User: The target is a glycosyltransferase from Eubacteriales, possibly a single domain of it.

Target sequence: MNKEIAMIIDIPFNTPTNPFWPGFEHASEYDNSRKNSQTKKWIDYRIDIFMKYTALSLINQTNQNFKCVVRYTKETEDLILDALSKYKNIPNNIIFTSDGDKYIEDAITDYKYIYHIRIDSDNMFSKDFIENLYQ

Starting antibody Fv: VH: DVKLQESGGGSVKLGGSLKLSCVVSGFSISEYYMSWVRQTPEKRLELVAVINDDGSETYYPDNVKGRFTISRDNAENTLYLQMSSLKSEDTALYYCARPLILGSNMAYWGQGTSVTVSS VL: DIQLTQSPASLAVSLGQRATISCRASQSINPTSSKFIHWYQHKPGQPPKLLIKYLSRLLSGVPARFSGSGSGTDFTLNIHPVEEEDTATYYCQHRQYFVYTFGGGTKLEIK

Folding the sequences together gives this model.
């Protein structure tokens, strides 16, 4: 079977983002937001939002030929896994990991083309989002 | 020291009822999901029931659903299992346990209380 | 629901050697959900003791000679080197949502 396109959806859940977002004048706001994302309360709430909206919209894609990598910090792994353990099913193409670089490196092996799309953890996608990326 | 002490086991006839209790010390059960797990004479471990921290949600596997009721008294730090319509396959050693859930890094189990169902 | 089949049912290992206990899931488990595999040690007259949580993480006080690994359908507990105190029955468990599934157990004896 030919491995032509690796479609990678890359979602930073509570990992560091660009400190210049939303600009240099609010570095303390970035630091506080990052600190909150490491707490049990934030993680429980945001996992619920992700599973109810983002993950559901990915489950409903007309084209399922993709790997969604949801990145979390190693320090919070117990909190992430505890929150996720409450969910009956996690689709095989949605992977939570503290080592997203390693996972992606392995997943794209032997593929001719790699599409790597970085997306926020609270997005919802139209049902044909992935299909349109292939076109 | 964490201690989970089960009681209320014994011999009971088919179709009978029995209520198990588990008194907990060393942590407040009000902050945790609690469960009953049983070990059969064949040494299999089986989940019997789970209850969330405030008692608003419970889970039972099909083979005990409708016959067993898990409940909690957070003020007394005590977990209960009401068993009714008992069958021979319910013969087991019943453990009270704090499962690995909600950020708990430790699973705790009691010593178990024996239930024998005879004809 | 995922069912777990352990093999072998019984295992006899010489002191100091390697014991390998297999736990097979009835269907392939997502890499994230594979982390919800846990291992228990159960000695007669004692409550079950959690050895390994979340696939490979040793509990405090558990010797480094215990290790867990696996993915997909195949998960293993390794004990190397085996000590006399390791005589017990070992159970794998998968827990997701409210569903707790145990393997059938593997009895380890030191010969």
């Amino acid at each position: 079977m030919n491995k032509e396109i690796a479609m990678i959806i890359d979602i930073p859940f509570n990992t560091p983002t660009n400190p210049f977002w939303p600009g240099f004048e609010h570095a303390s706001e970035y630091d506080n937001s990052r600190k909150n994302s490491q707490t049990k309360k934030w993680i429980d709430y945001r996992i619920d939002i992700f599973m109810k909206y983002t993950a559901l919209s990915l489950i409903n894609q007309t084209n399922q030929n993709f790997k969604c990598v949801v990145r979390y910090t190693k320090e919070t792994e117990d909190l992430i896994l505890d929150a996720l353990s409450k969910y009956k099913n996690i689709p095989n193409n949605i992977i939570f990991t503290s080592d997203g670089d390693k996972y992606i490196e392995d997943a794209i092996t032997d593929y001719k083309y790699i599409y790597h799309i970085r997306i926020d953890s609270d997005n919802m996608f139209s049902k044909d989002f992935i299909e349109n990326l292939y076109q | 020291d964490v201690k989970l002490q089960e009681s209320g086991g014994g011999s009971v006839k088919l179709g009978g009822s029995l209520k198990l209790s588990c008194v907990v010390s060393g942590f407040s059960i009000s902050e945790y999901y609690m469960s009953w797990v049983r070990q059969t004479p064949e040494k299999r471990l089986e989940l019997v029931a789970v209850i969330n921290d405030d008692g608003s949600e419970t889970y039972y596997p099909d083979n005990v659903k409708g016959r067993f009721t898990i409940s909690r008294d957070n003020a007394e730090n005590t977990l209960y299992l009401q068993m009714s319509s008992l069958k021979s396959e319910d013969t087991a050693l019943y453990y009270c346990a704090r499962p690995l859930i909600l950020g708990s890094n430790m699973a705790y189990w009691g010593q178990g209380t024996s239930v024998t169902v005879s004809s | 629901d995922i069912q777990l089949t352990q093999s072998p049912a019984s295992l006899a290992v010489s002191l100091g050697q390697r014991a390998t206990i297999s736990c097979r899931a009835s269907q392939s488990i997502n890499p994230t959900s594979s982390k919800f595999i846990h291992w228990y040690q159960h000695k007669p007259g004692q409550p079950p003791k959690l050895l390994i949580k979340y696939l490979s993480r040793l509990l405090s006080g558990v010797p480094a000679r215990f290790s867990g690994s696996g993915s997909g359908t195949d998960f293993t507990l390794n004990i190397h080197p085996v000590e006399e105190e390791d005589t017990a029955t070992y159970y794998c468990q998968h827990r997701q949502y409210f569903v707790y599934t145990f393997g059938g157990g593997t009895k380890l004896e030191i010969k």

All structures and binding outcomes here are computed rather than measured.

Numbering is sequential along each chain, with H: for heavy, L: for light and no prefix for the target. What does H:I101F/H:G103E/L:Y54D do?

Model: Predicted affinity decreases sharply, and no reliable pose emerges. H:Ile101 and H:Gly103 graze Asp82 in the starting design, while L:Tyr54 rests on Leu81. Two new carboxylates near this acidic helix may be repelled.

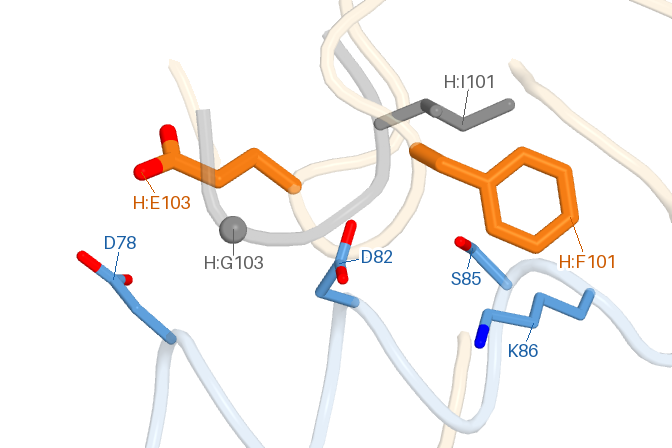
H:I101F/H:G103E overlaid on the earlier pose near Asp82 and Ser85, with old side chains gray, new ones orange and target residues blue. In every panel, a dashed line is a polar contact in that particular model; a bond that most other predictions lack is treated as absent in the text.

User: What about L:N30S/L:K35R/L:R57K?

Model: Predicted affinity increases, making this the current lead. L:Ser30 hydrogen-bonds to the backbone of Ile90 instead of Pro91, and L:Arg35 preserves the Glu77 salt bridge. L:Lys57 pairs with both Glu77 and Asp78, where arginine reached only Asp78, which may help.

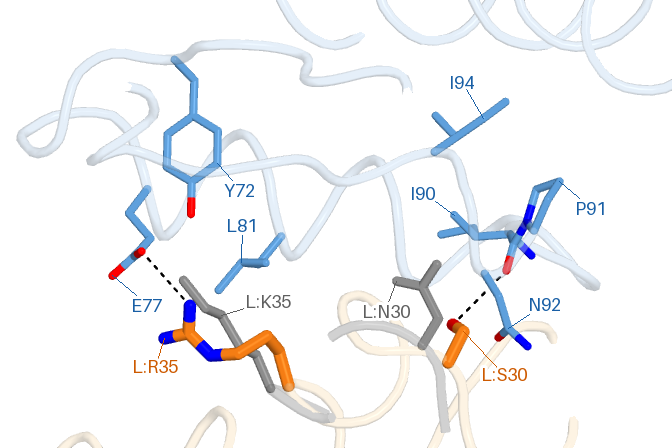
L:N30S/L:K35R with Glu77, Leu81 and Ile90.

User: And H:G103R/L:T32L/L:S33G?

Model: The decrease in predicted affinity is large. L:Leu32 reaches Leu84 but gives up threonine's packing and hydrogen bond with Phe96, and L:Ser30 loses its contacts. Neither H:Arg103 nor L:Gly33 engages the target steadily.

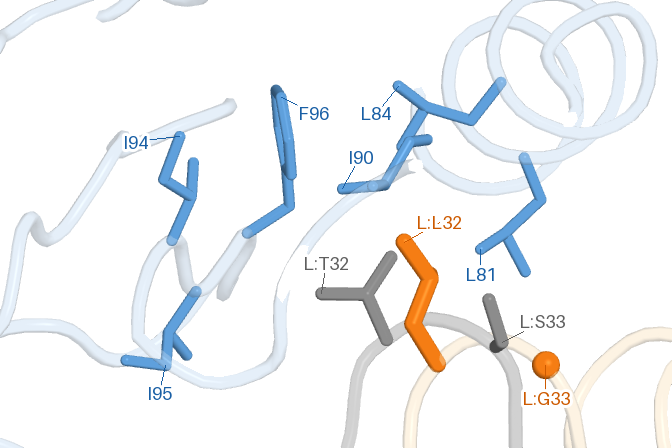
L:T32L/L:S33G with Leu84, Ile90 and Phe96.

User: How does H:I101G/H:L102S/L:R35L fare?

Model: Predicted affinity is essentially unchanged, so the current lead stays. L:Leu35 keeps the Leu81 packing without the salt bridge. H:Ser102 trades packing on Lys40 and Leu79 for backbone hydrogen bonds to Asp82 and Ser85, perhaps compensating.

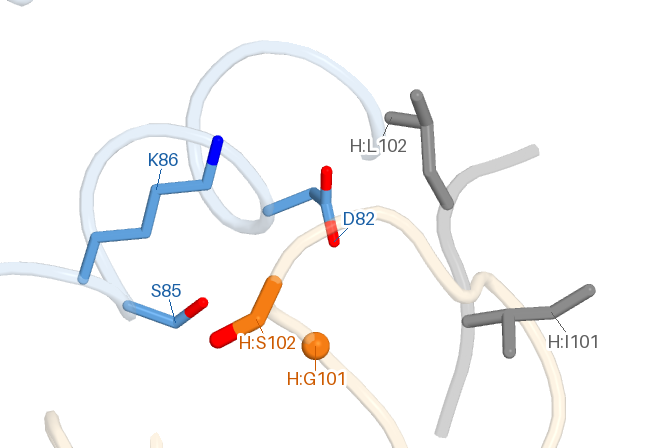
H:L102S/H:I101G near Asp82 and Ser85, with the old binder overlaid on the new pose.

User: What happens with H:G103D/L:S30Q/L:R35T?

Model: A steep decrease in predicted affinity follows, with no dependable pose. The swaps replace the partners of Ile90 and Glu77, and again put a carboxylate in CDR-H3, possibly too near Asp82.

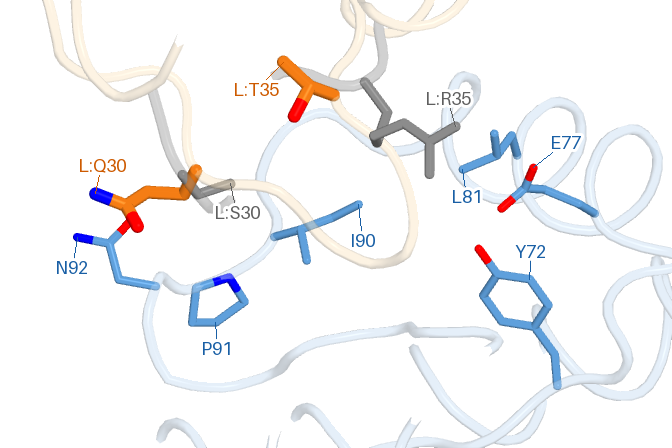
L:S30Q/L:R35T overlaid on the earlier pose near Glu77 and Ile90.

User: And L:S30F/L:S33M/L:Y97Q?

Model: Predicted affinity decreases greatly, and the pose is uncertain. Phenylalanine lacks L:Ser30's hydroxyl for bonding to Ile90, and both CDR-L1 swaps add bulk that may not fit. The ring of L:Tyr97, which lies against Tyr87 and Lys88, also goes.

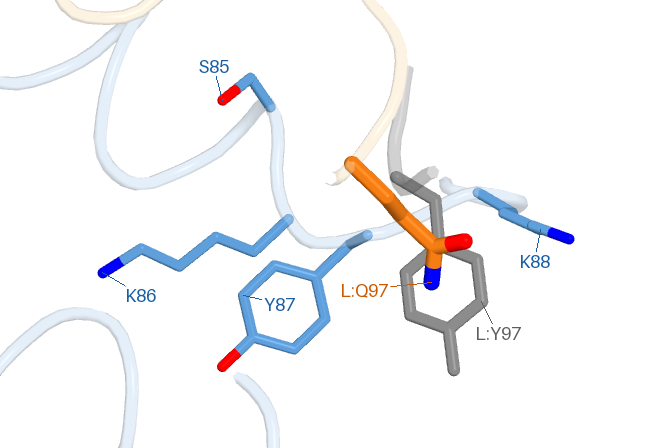
L:Y97Q with Ser85, Tyr87 and Lys88.

User: What does L:T32N/L:R35M/L:Y54R give?

Model: It gives a large decrease in predicted affinity and no trustworthy pose. Residues contacting Phe96, Glu77 and Leu81 change together, so the cause cannot be isolated.

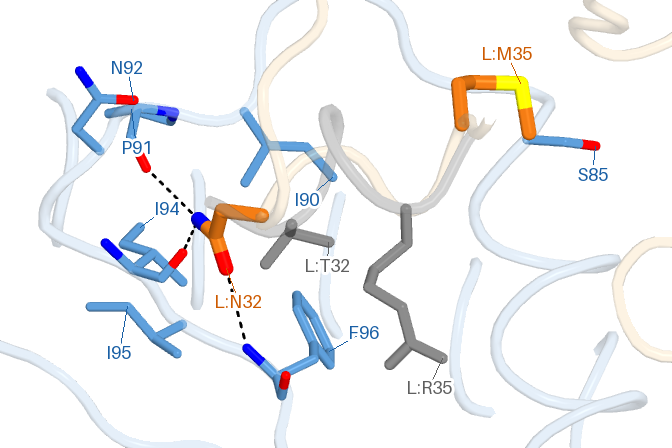
L:T32N/L:R35M with Ile90, Ile94 and Phe96.

User: How about H:Y33W/L:R95T/L:Y97G?

Model: This increases predicted affinity and becomes the current lead. L:Gly97 loses tyrosine's packing but keeps the backbone hydrogen bond to Ser85, suggesting the ring is dispensable. L:Gln96 gains a bond to Ser85 and L:Tyr54 packs on Asp78, although L:Thr32 lets go of Phe96. H:Trp33 and L:Thr95 make no lasting contact.

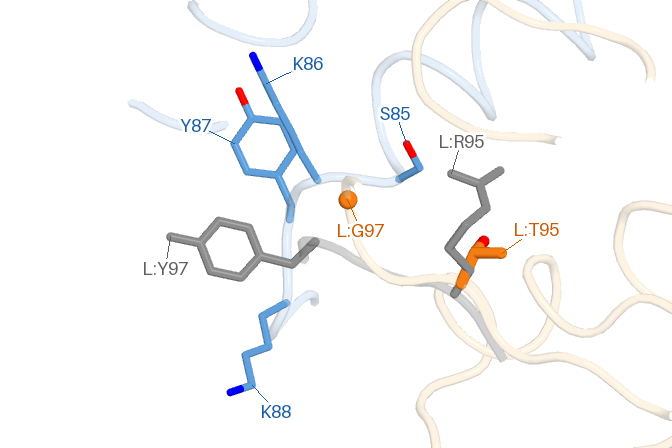
L:Y97G/L:R95T with Ser85, Tyr87 and Lys88.

User: What comes of H:L102N/L:T32F/L:Q96S?

Model: Predicted affinity decreases. The shorter L:Ser96 loses glutamine's hydrogen bonds to the Ser85 and Lys86 backbone. H:Asn102 and L:Phe32 keep their predecessors' contacts, but L:Ser30 and L:Pro31 lose theirs, perhaps displaced by the new ring.

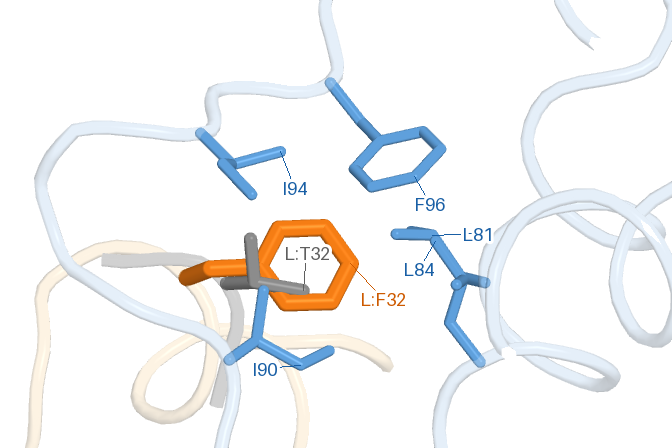
L:T32F with Leu84 and Ile90.

User: And L:R35G/L:F36L/L:K57R?

Model: Here predicted affinity decreases substantially. L:Gly35 cannot pair with Glu77 and only brushes Leu81, while L:Leu36 misses Leu84, which phenylalanine covers. L:Arg57 retains both salt bridges, so the other two swaps are likelier causes.

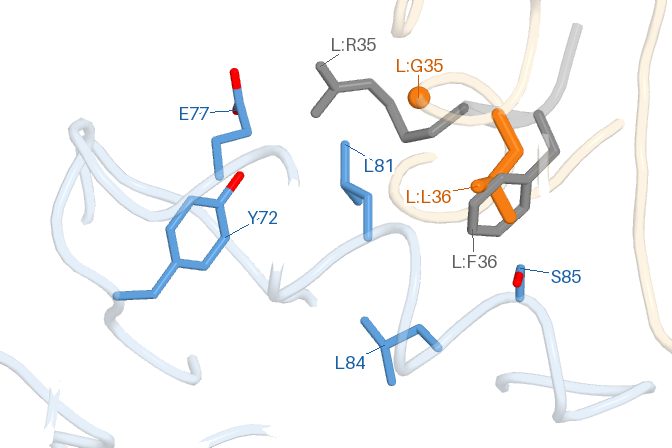
L:F36L/L:R35G with Glu77, Leu81 and Leu84.

User: What about H:N105K/L:R35W/L:Q96F?

Model: The result is a large decrease in predicted affinity. L:Trp35 packs on Leu81 but cannot form a salt bridge. L:Phe96 lies against Lys88 and Asn89, with no amide for glutamine's hydrogen bonds. H:Lys105 finds no steady partner.

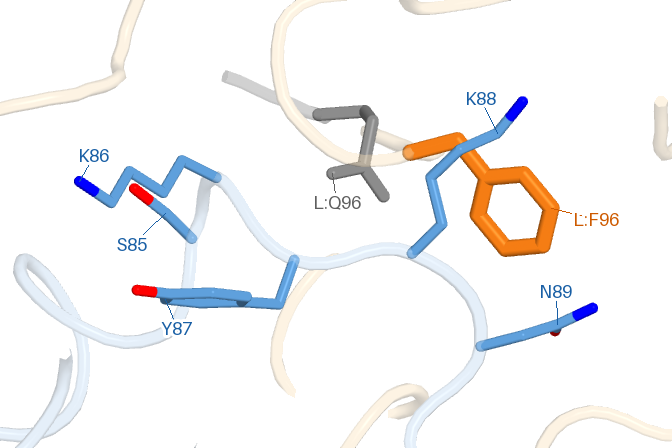
L:Q96F with Ser85, Lys88 and Asn89.

User: How does H:S104G/L:S30I/L:G97I do?

Model: Predicted affinity decreases steeply, without a credible pose. L:Ile30 has no hydroxyl to offer Ile90, and branched L:Ile97 might disturb the backbone pairing with Ser85. The replaced H:Ser104 only skims Asp82.

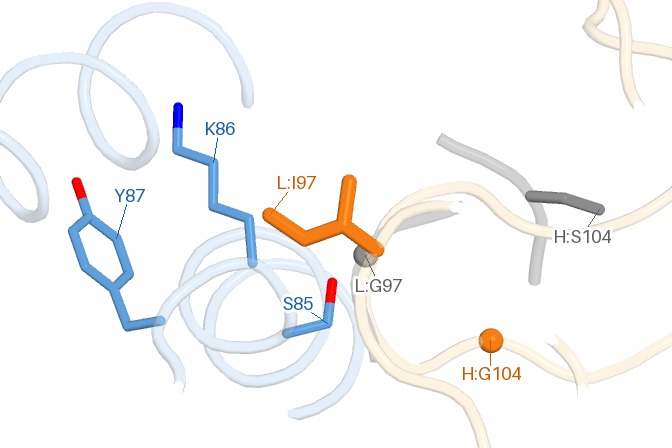
L:G97I/H:S104G overlaid on the earlier pose near Ser85 and Lys86.

User: And H:L102G/H:G103K/L:F98N?

Model: With these, predicted affinity increases, and they join the current lead. Both CDR-H3 positions keep their backbone bonds to Asp82, and H:Lys103 adds a salt bridge to it and packs on Lys86, despite the like charge of nearby Lys40. H:Ile101 and H:Trp33 gain packing, while L:Asn98 just grazes Lys88. The salt bridge plausibly contributes, though no variant tests it alone.

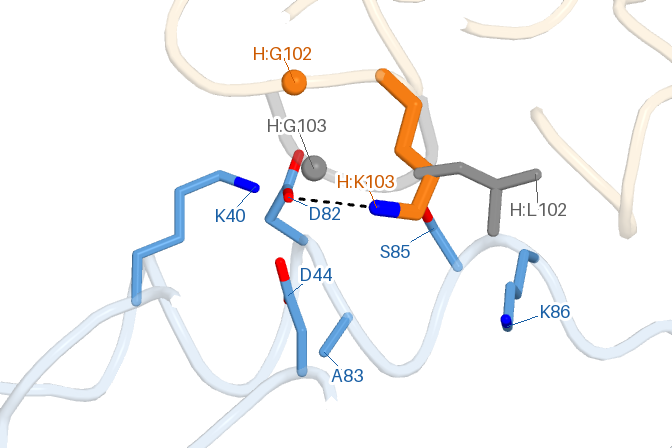
H:G103K/H:L102G near Lys40, Asp82 and Lys86, with the old binder overlaid on the new pose.

User: What does L:S33D/L:R35G/L:Y54F do?

Model: It decreases predicted affinity greatly and leaves the pose unresolved. Glycine removes the side chain spanning Glu77 and Leu81, L:Tyr54 loses its hydroxyl, and L:Asp33 brings charge near hydrophobic Ile90. Any of these could matter.

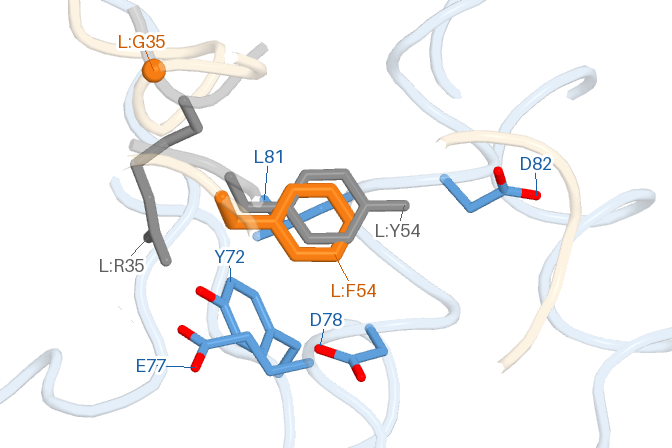
L:Y54F/L:R35G with Glu77, Asp78 and Leu81.

User: How about H:S104R/L:F36N/L:Y54N?

Model: Predicted affinity decreases, so the current lead stands. H:Arg104 gains contacts along Asp78, Leu81 and Asp82, and L:Asn54 hydrogen-bonds to Asp78. However, L:Asn36 keeps only Ser85, losing Leu81, Leu84 and Ile90. Polar gains apparently fail to offset the lost hydrophobic packing.

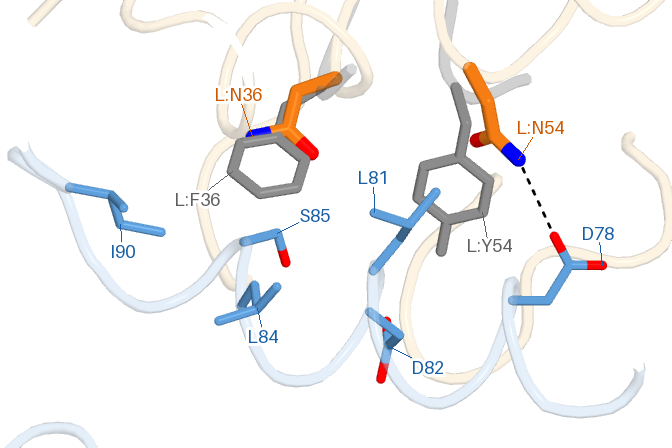
L:F36N/L:Y54N with Asp78, Leu81 and Leu84.

User: And L:P31V/L:F36L/L:Y54Q?

Model: There is a large decrease in predicted affinity. L:Val31 gains a backbone bond to Asn92 but leaves Ile95, and L:Leu36 falls short of Leu84 and Ile90. L:Gln54 bonds to Asp78, yet reduced packing again seems to dominate.

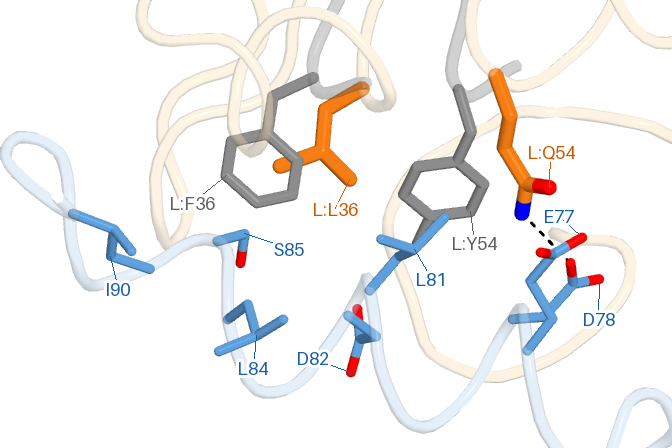
L:F36L/L:Y54Q with Asp78, Leu81, Leu84 and Ile90.

User: Which design is best overall?

Model: The current lead, combining the swaps of rounds 2, 8 and 13. Its modelled interface is confident, and its predicted affinity is far above that of the start.

Final sequence: VH: DVKLQESGGGSVKLGGSLKLSCVVSGFSISEYWMSWVRQTPEKRLELVAVINDDGSETYYPDNVKGRFTISRDNAENTLYLQMSSLKSEDTALYYCARPLIGKSNMAYWGQGTSVTVSS VL: DIQLTQSPASLAVSLGQRATISCRASQSISPTSSRFIHWYQHKPGQPPKLLIKYLSKLLSGVPARFSGSGSGTDFTLNIHPVEEEDTATYYCQHTQGNVYTFGGGTKLEIK

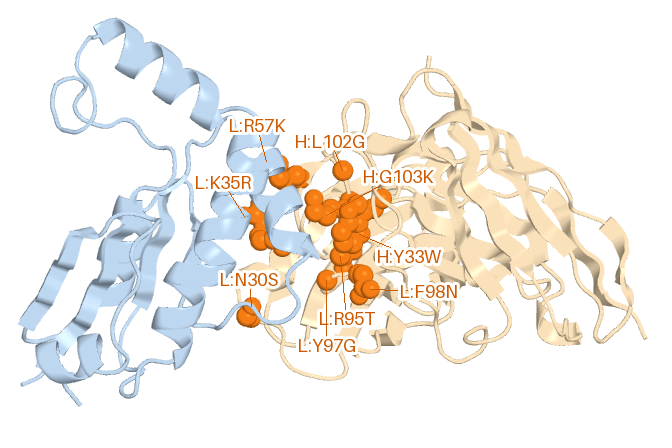
The whole final complex, target pale blue and binder pale orange, with side chains that differ from the start as orange spheres.

User: What does this target want from a binder?

Model: The predictions favor positive charges facing the acidic helix: L:Arg35 at Glu77, L:Lys53 at Asp78, L:Lys57 at both, and H:Lys103 at Asp82. Charge alone seems insufficient, since arginine at H:103 finds no partner, and one variant tolerates leucine at L:35.

They also favor aromatic cover, with L:Phe36 over Leu81, Leu84 and Ile90, and L:Tyr54 over Asp78 and Leu81. L:Pro31 and H:Ile101 add further packing. Small polar L:Ser30 and L:Thr32, along with L:Gln96, supply hydrogen bonds to the target's backbone. Glycine suffices at L:97 and H:102, which bond through their own backbones.

Because swaps come in groups, individual blame is tentative. Still, the predictions argue against acidic residues at H:103, larger side chains at L:30 or L:32, glycine at L:35, and replacing L:Phe36, L:Tyr54 or L:Gln96.